# Nanobody variants against the D-alanyl carrier protein of Niallia

A phenylalanine on a helix, flanked by aliphatic and acidic side chains, marked the centre of the site modelled on the D-alanyl carrier protein from Niallia. Single mutations were compared in a nanobody directed at this surface. All structures and binding outcomes here were predicted by computer, and none was measured.

Target sequence: MDFKEKVLQVIAEVCQDDVVKEELDLDLFDSGIIDSFGTVELLFQFDDQLNITVPITEFDRDTWNTPNAIVDRLNELK

Starting nanobody: EVQLLESGGGEVQPGGSLRLSCAASGFTISDYLTSWYRQAPGKQREWVSTISRRGRIIYAESVKGRFTISRDNAKNTLYLQMSSLRAEDTAVYYCAKLLGLGALLFNPDNLYWGQGTLVTVKP

Modelled complex:
Amino acid sequence: MDFKEKVLQVIAEVCQDDVVKEELDLDLFDSGIIDSFGTVELLFQFDDQLNITVPITEFDRDTWNTPNAIVDRLNELK
Amino acid sequence: EVQLLESGGGEVQPGGSLRLSCAASGFTISDYLTSWYRQAPGKQREWVSTISRRGRIIYAESVKGRFTISRDNAKNTLYLQMSSLRAEDTAVYYCAKLLGLGALLFNPDNLYWGQGTLVTVKP
Repeated sequence: MDFKEKVLQVIAEVCQDDVVKEELDLDLFDSGIIDSFGTVELLFQFDDQLNITVPITEFDRDTWNTPNAIVDRLNELK
Repeated sequence: EVQLLESGGGEVQPGGSLRLSCAASGFTISDYLTSWYRQAPGKQREWVSTISRRGRIIYAESVKGRFTISRDNAKNTLYLQMSSLRAEDTAVYYCAKLLGLGALLFNPDNLYWGQGTLVTVKP
């Protein structure tokens, strides 16, 4: 499974919604699919499943707001 | 058999400090995400902090800067150092272990719970 597919699977599991694998430019915060606990869950799941520790100060709902954006930001950090 | 045994609770003055311990047996503590939660009388259980297998730590906003989670792998023990305690910190504190890899942390059905230790901050 490639890196993008792994990231999308983690996002879908946290959000409990597979739409994030199809609508890659959907704003996850504005749509209400993810909230603050979902954000904390994402950070732990990225650490646990992908071995990427995203600094809390870098996580920003304006630039980490879509599945594509999250994949791009995680590629920069891996 | 998996067991989590909390200790270190007690009565403390406002502004005081306490250190909670959670002795784990039946598993290696660094192999799982482990957390502290708390439950005030008449309230729902509230997440406090989690430490990941790799050592990633996040705190609830209400305790950030005052509480520190840590673990000692040689003693197989999770700790919560609490400082600047306030009356609203009065609660039964629980340690919890995520049951398996890939399980969602914020689903309480995915957590194994200790028995809890009472912290009372005097008014």

Residues are numbered sequentially along each chain, without an antibody scheme. The central phenylalanine was the target's Phe44, and all three nanobody CDRs touched it. CDR2 also faced the target's acidic Asp47 and Asp48, while CDR3 lay across its Glu41 and Gln45. Each step made one mutation in the template, meaning the best design so far, which was initially the starting nanobody.

## 1. R53S

Arg53 in CDR2 formed a salt bridge with the target's Asp48 and a hydrogen bond to its backbone. Replacing it with serine brought a large predicted loss. The variant could not be placed reliably on the target; serine probably lacked both the reach and the charge to engage that aspartate.

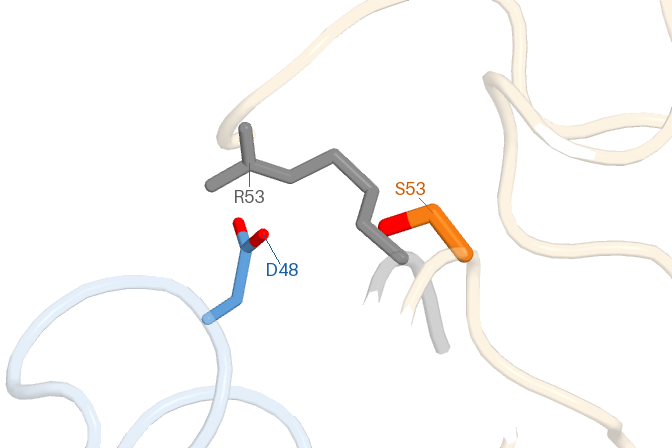
R53S beside target Asp48, with the old side chain in gray, the new one in orange and the target in blue. Dashes in these pictures mark polar contacts in a single prediction; the discussion ignores those that don't recur across predictions.

## 2. L104V

Valine replaced CDR3's Leu104, which rested against the target's Val14, Gln16 and Glu41. This was predicted to diminish binding sharply. No dependable pose emerged, but a shorter side chain that branches next to the backbone may have been unable to fill the same space.

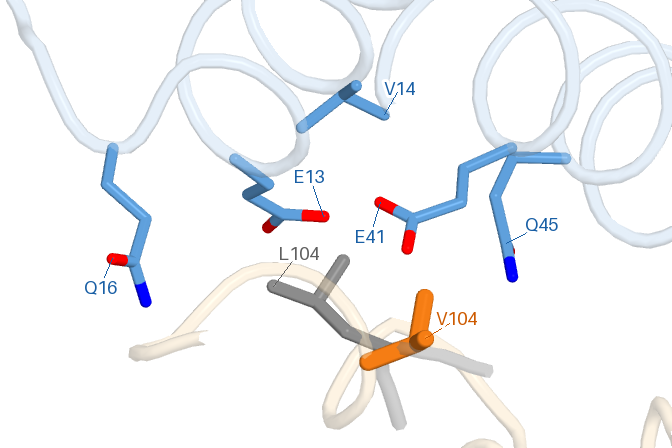
L104V with target Glu13, Val14, Gln16, Glu41 and Gln45.

## 3. S52F

Ser52 in CDR2 sat against the target's Phe44 and hydrogen-bonded to its Asp47. Phenylalanine here was predicted to be severely damaging, and the arrangement of the complex became uncertain. The ring removed a hydroxyl suited to the aspartate and probably crowded a tight spot.

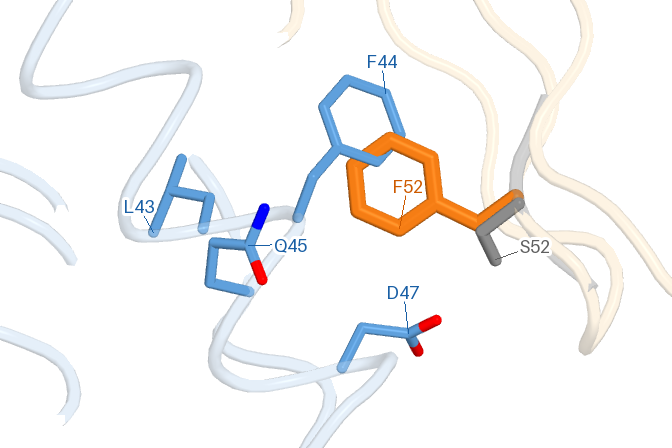
S52F laid onto the template's pose, with target Leu43, Phe44, Gln45 and Asp47.

## 4. R56K

CDR2's Arg56 lay along the target's Phe44, Asp47 and Thr53 and hydrogen-bonded to the backbone of its Val54. The change to lysine gave a large predicted loss, with no trustworthy binding geometry. Positive charge alone was apparently insufficient, and lysine may have fitted this partly nonpolar surface poorly.

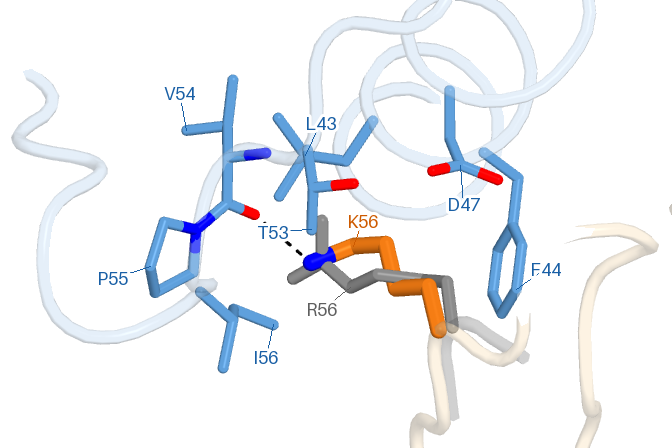
R56K among target residues including Phe44, Asp47, Thr53 and Val54.

## 5. R54N

Arg54 in CDR2 touched the target's Asp47 and Asn51, forming a salt bridge with the former and hydrogen bonds to the latter's backbone and to target Thr53. Asparagine was predicted to be highly damaging. The model did not settle on a pose, and the short amide probably could not span from the target's helix to its adjoining loop.

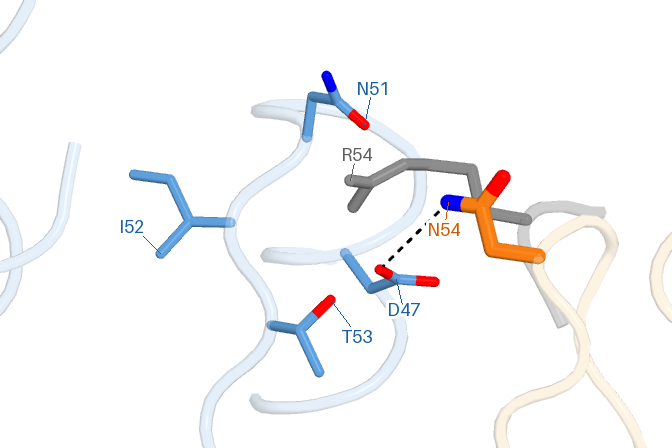
R54N with target Asp47, Asn51, Ile52 and Thr53.

## 6. R54Y

The same arginine, linking the target's Asp47, Asn51 and Thr53, was next exchanged for tyrosine. A large predicted loss followed, again without a reliable pose. Tyrosine is long, but its rigid ring and single hydroxyl seemed a poor substitute for a flexible chain tipped with several hydrogen-bond donors.

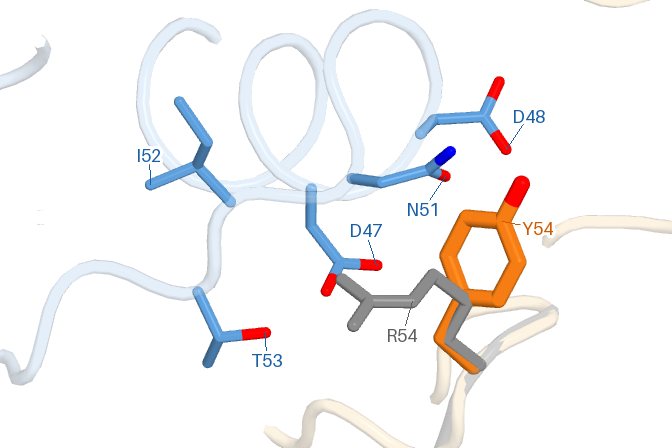
R54Y laid onto the template's pose, with target Asp47, Asp48, Asn51, Ile52 and Thr53.

## 7. L101N

Leu101 in CDR3, which only grazed the target's Asp48, became asparagine. The mutation was predicted to be advantageous, and this variant became the template. Asn101 made no consistent target contact at this stage, and the nanobody's Arg53 lost its hydrogen bond to the Asp48 backbone. The contacts did not explain the gain, although a polar residue may have suited the acidic surroundings better.

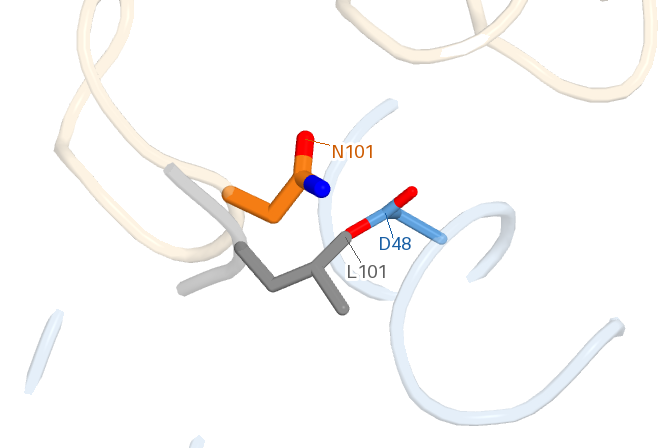
L101N beside target Asp48.

## 8. R54H

In the new template, Arg54 held its salt bridge to target Asp47, touched Asn51, and hydrogen-bonded to Thr53 and the Asp47 backbone. Histidine was predicted to diminish binding greatly. His54 touched and hydrogen-bonded to Asp47 but no longer reached the target's loop, suggesting that length mattered here.

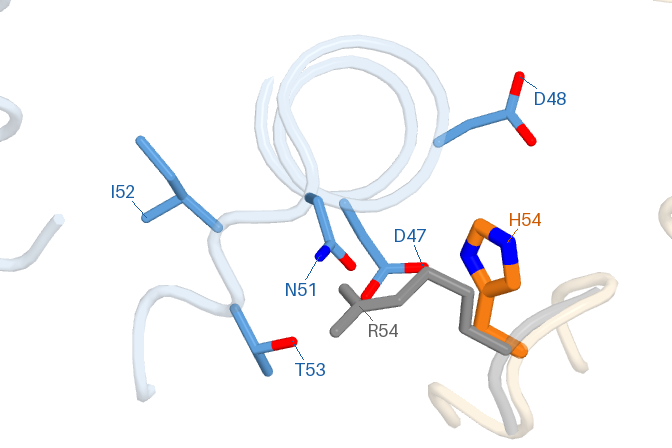
R54H with target Asp47, Asp48, Asn51, Ile52 and Thr53.

## 9. R53K

Lysine took the place of Arg53, whose contact was now a salt bridge to the target's Asp48. The result was a predicted loss, even though Lys53 kept the bridge. Together with the larger loss for serine, this suggested that charge helped and that arginine's broad guanidinium group offered something more.

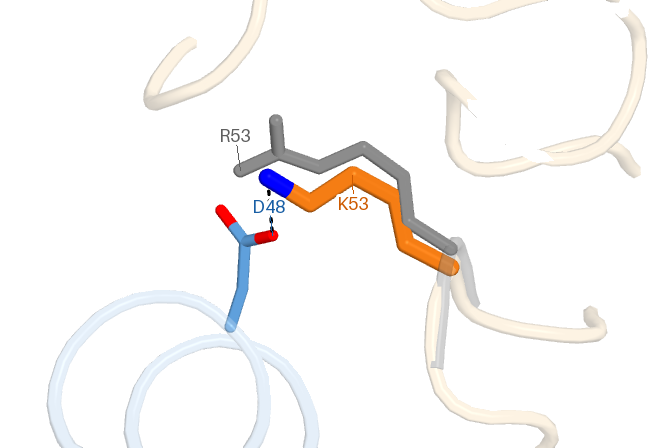
R53K beside target Asp48.

## 10. L98A

Leu98 in CDR3 had no lasting contact with the target. Trimming it to alanine was predicted to boost binding, and the mutation joined L101N in the template. Ala98 also stayed off the target, but other nanobody residues shifted. Arg53 regained its bond to the target's Asp48 backbone, Leu104 traded target Gln16 for Gln45, Leu105 settled against target Glu41, and Leu33 left target Phe44. The benefit was probably indirect, perhaps through the way CDR3 sat.

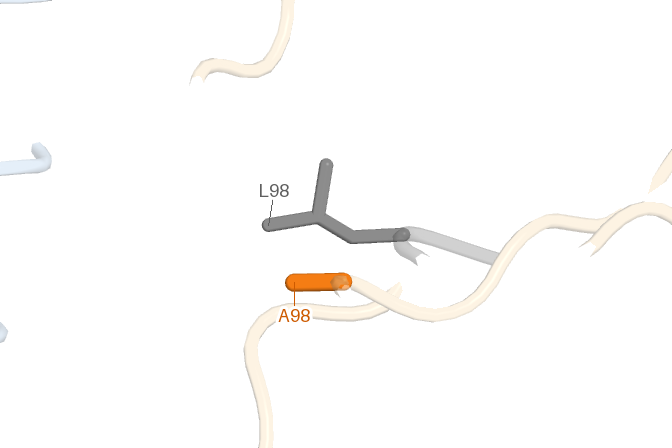
L98A, with no target residue near enough to be drawn.

## 11. A103V

CDR3's Ala103 hydrogen-bonded through its backbone to the target's Gln45. Valine in its place was predicted to be damaging. That bond survived, while the nanobody's Leu33 regained target Phe44 and its Gly102 added a backbone bond to target Asp48. These contacts did not account for the loss; valine's branching may have strained the loop.

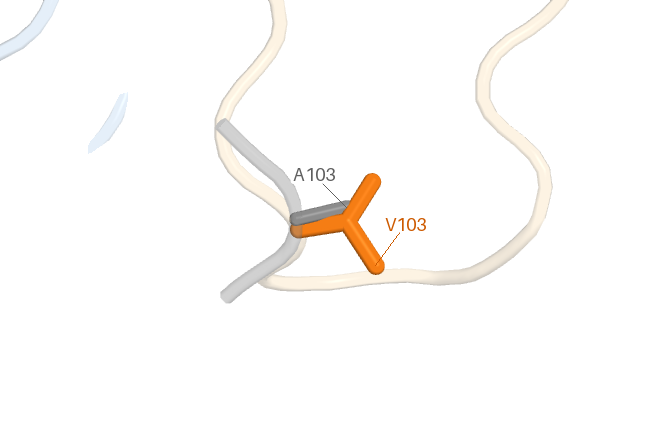
A103V, with no target residue within drawing range.

## 12. R54Y

Tyrosine was tried again at position 54, now in the template carrying L101N and L98A. Here Arg54 touched the target's Asp47 and Asn51, with a salt bridge to the first and a hydrogen bond to the backbone of the second. The predicted loss was large, and the variant had no well-defined placement. As before, the ring probably could not reproduce arginine's polar contacts.

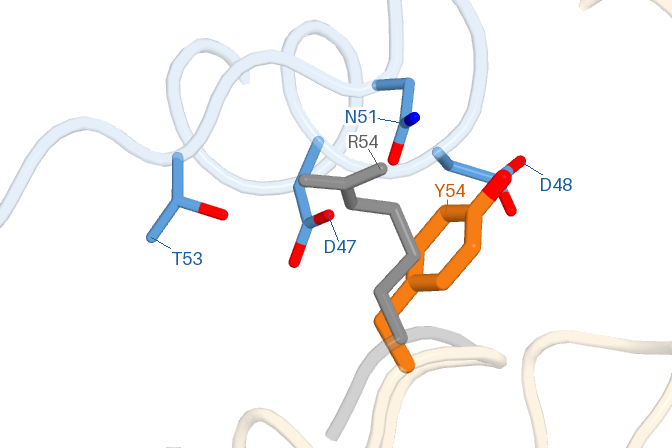
R54Y with target Asp47, Asp48, Asn51 and Thr53.

## 13. R54N

Asparagine was also revisited, replacing Arg54 where it spanned the target's Asp47 and Asn51. It was predicted to diminish binding steeply, and no credible complex was obtained. The same result in different templates suggested a local need for arginine's reach.

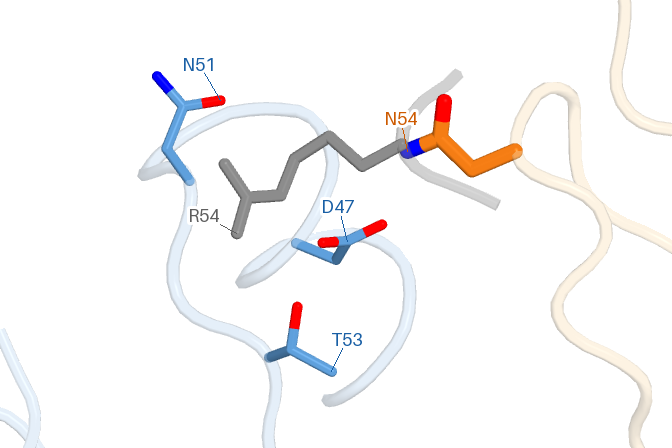
R54N with target Asp47, Asn51 and Thr53.

## 14. R56L

Leucine replaced Arg56, which still lay along the target's Phe44, Asp47 and Thr53 and bonded to its Val54 backbone. This produced a large predicted gain and was carried into the template. Leu56 gave up the hydrogen bond, kept the other contacts and added target Leu43.

Elsewhere, the nanobody's Leu33, Ser52 and Arg53 gained packing against target Phe44, Asp47 and Asp48, respectively. Its Arg54 lost the salt bridge to Asp47, and its Leu104 lost touch with target Val14. Given the lysine result, position 56 appeared to reward a close hydrophobic fit more than a charge.

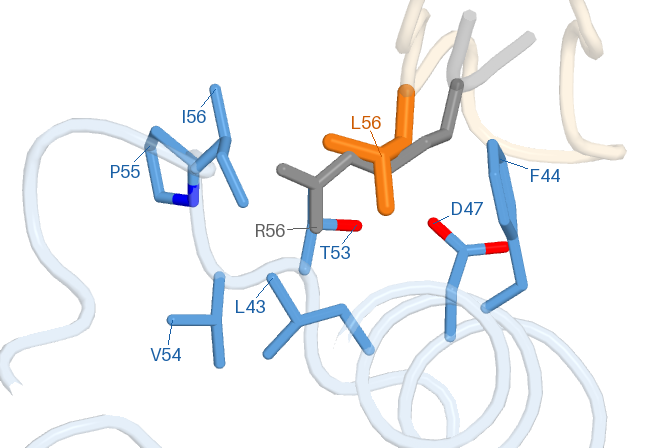
R56L among target residues including Leu43, Phe44, Asp47, Thr53 and Val54.

## 15. I58Y

Ile58 in CDR2 covered a nonpolar patch formed by the target's Val40, Leu43, Phe44 and Ile56. Substituting tyrosine led to a predicted loss. Tyr58 kept all of these but Val40. The nanobody's Ser52, Arg53 and Leu56 also lost packing against target Asp47, Asp48 and Leu43, respectively, although Arg54 recovered its salt bridge. The larger ring may have nudged CDR2 out of its close fit.

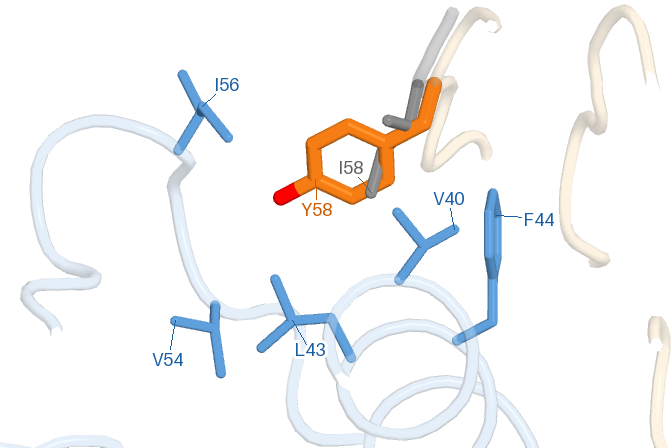
I58Y with target Val40, Leu43, Phe44, Val54 and Ile56.

## 16. A103Y

Ala103, still bonded through its backbone to the target's Gln45, was changed to tyrosine. The mutation was predicted to be tolerated, with essentially no change, and the template kept alanine. The backbone bond persisted, and the nanobody's Arg53 gained a hydrogen bond to the target's Asp47 backbone. Bulk alone therefore seemed an unlikely cause of valine's loss, since tyrosine is larger but does not branch next to the backbone.

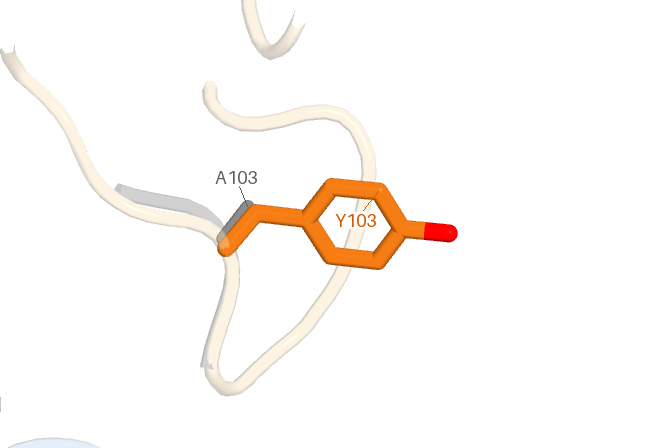
A103Y, with no target residue close enough to appear.

## 17. G102Y

Gly102 in CDR3 made a backbone hydrogen bond to the target's Asp48. Introducing tyrosine was predicted to be strongly damaging. Tyr102 kept the bond and leaned on target Asp48 and Gln49, while the nanobody's Leu33 lost contact with Asp48 and its Arg54 regained the Asp47 salt bridge. The ring may have displaced Leu33, or the loop may have needed glycine's backbone freedom.

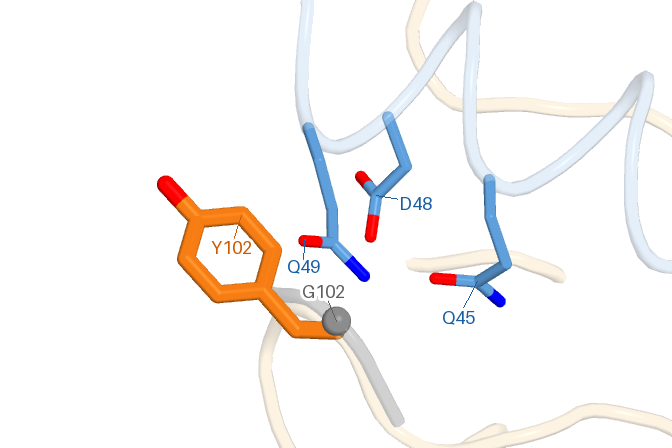
G102Y with target Gln45, Asp48 and Gln49.

## The resulting design

The best design overall combined L98A, L101N and R56L. It showed a large predicted gain over the start, and its interface was modelled with confidence. In this complex, Asn101 hydrogen-bonded to the backbone of the target's Asp48.

Final nanobody: EVQLLESGGGEVQPGGSLRLSCAASGFTISDYLTSWYRQAPGKQREWVSTISRRGLIIYAESVKGRFTISRDNAKNTLYLQMSSLRAEDTAVYYCAKALGNGALLFNPDNLYWGQGTLVTVKP

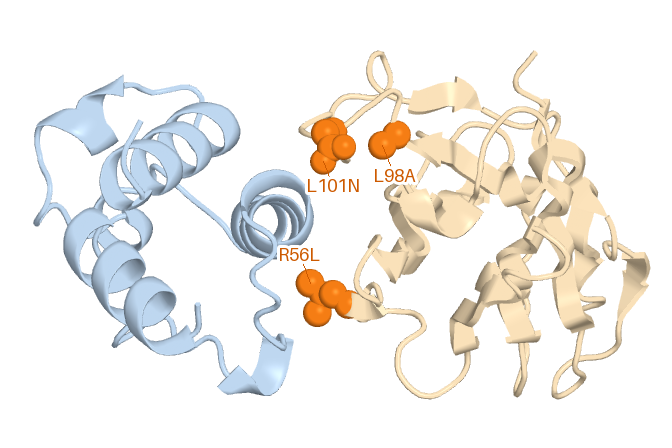
The whole final complex, with the target in pale blue, the nanobody in pale orange and the side chains changed by R56L, L98A and L101N as orange spheres.

## What this target wants from a binder

The predictions favored a close, largely nonpolar cover over the target's Phe44 and neighbouring Val40 and Leu43. Leucine was preferred to arginine or lysine at nanobody position 56, isoleucine to tyrosine at 58, and the small, hydrogen-bonding serine to phenylalanine at 52. The nanobody's Leu33, Trp47, Thr50, Leu105 and Phe106 completed the cover but were never varied.

At the target's Asp47, Asp48 and adjoining loop, the predictions favored arginine at nanobody positions 53 and 54. Every replacement tried there was a predicted loss. Reach and hydrogen bonding probably mattered alongside charge, since the best design lacked the Arg54 salt bridge.

CDR3 met the target's Glu41, Gln45 and Asp48 largely through backbone hydrogen bonds. Here the predictions favored alanine at 98, asparagine at 101, glycine at 102 and leucine at 104, with either alanine or tyrosine at 103. They argued against valine at 103 or 104, against aromatic rings at 52, 54, 58 or 102, and against treating lysine as interchangeable with arginine.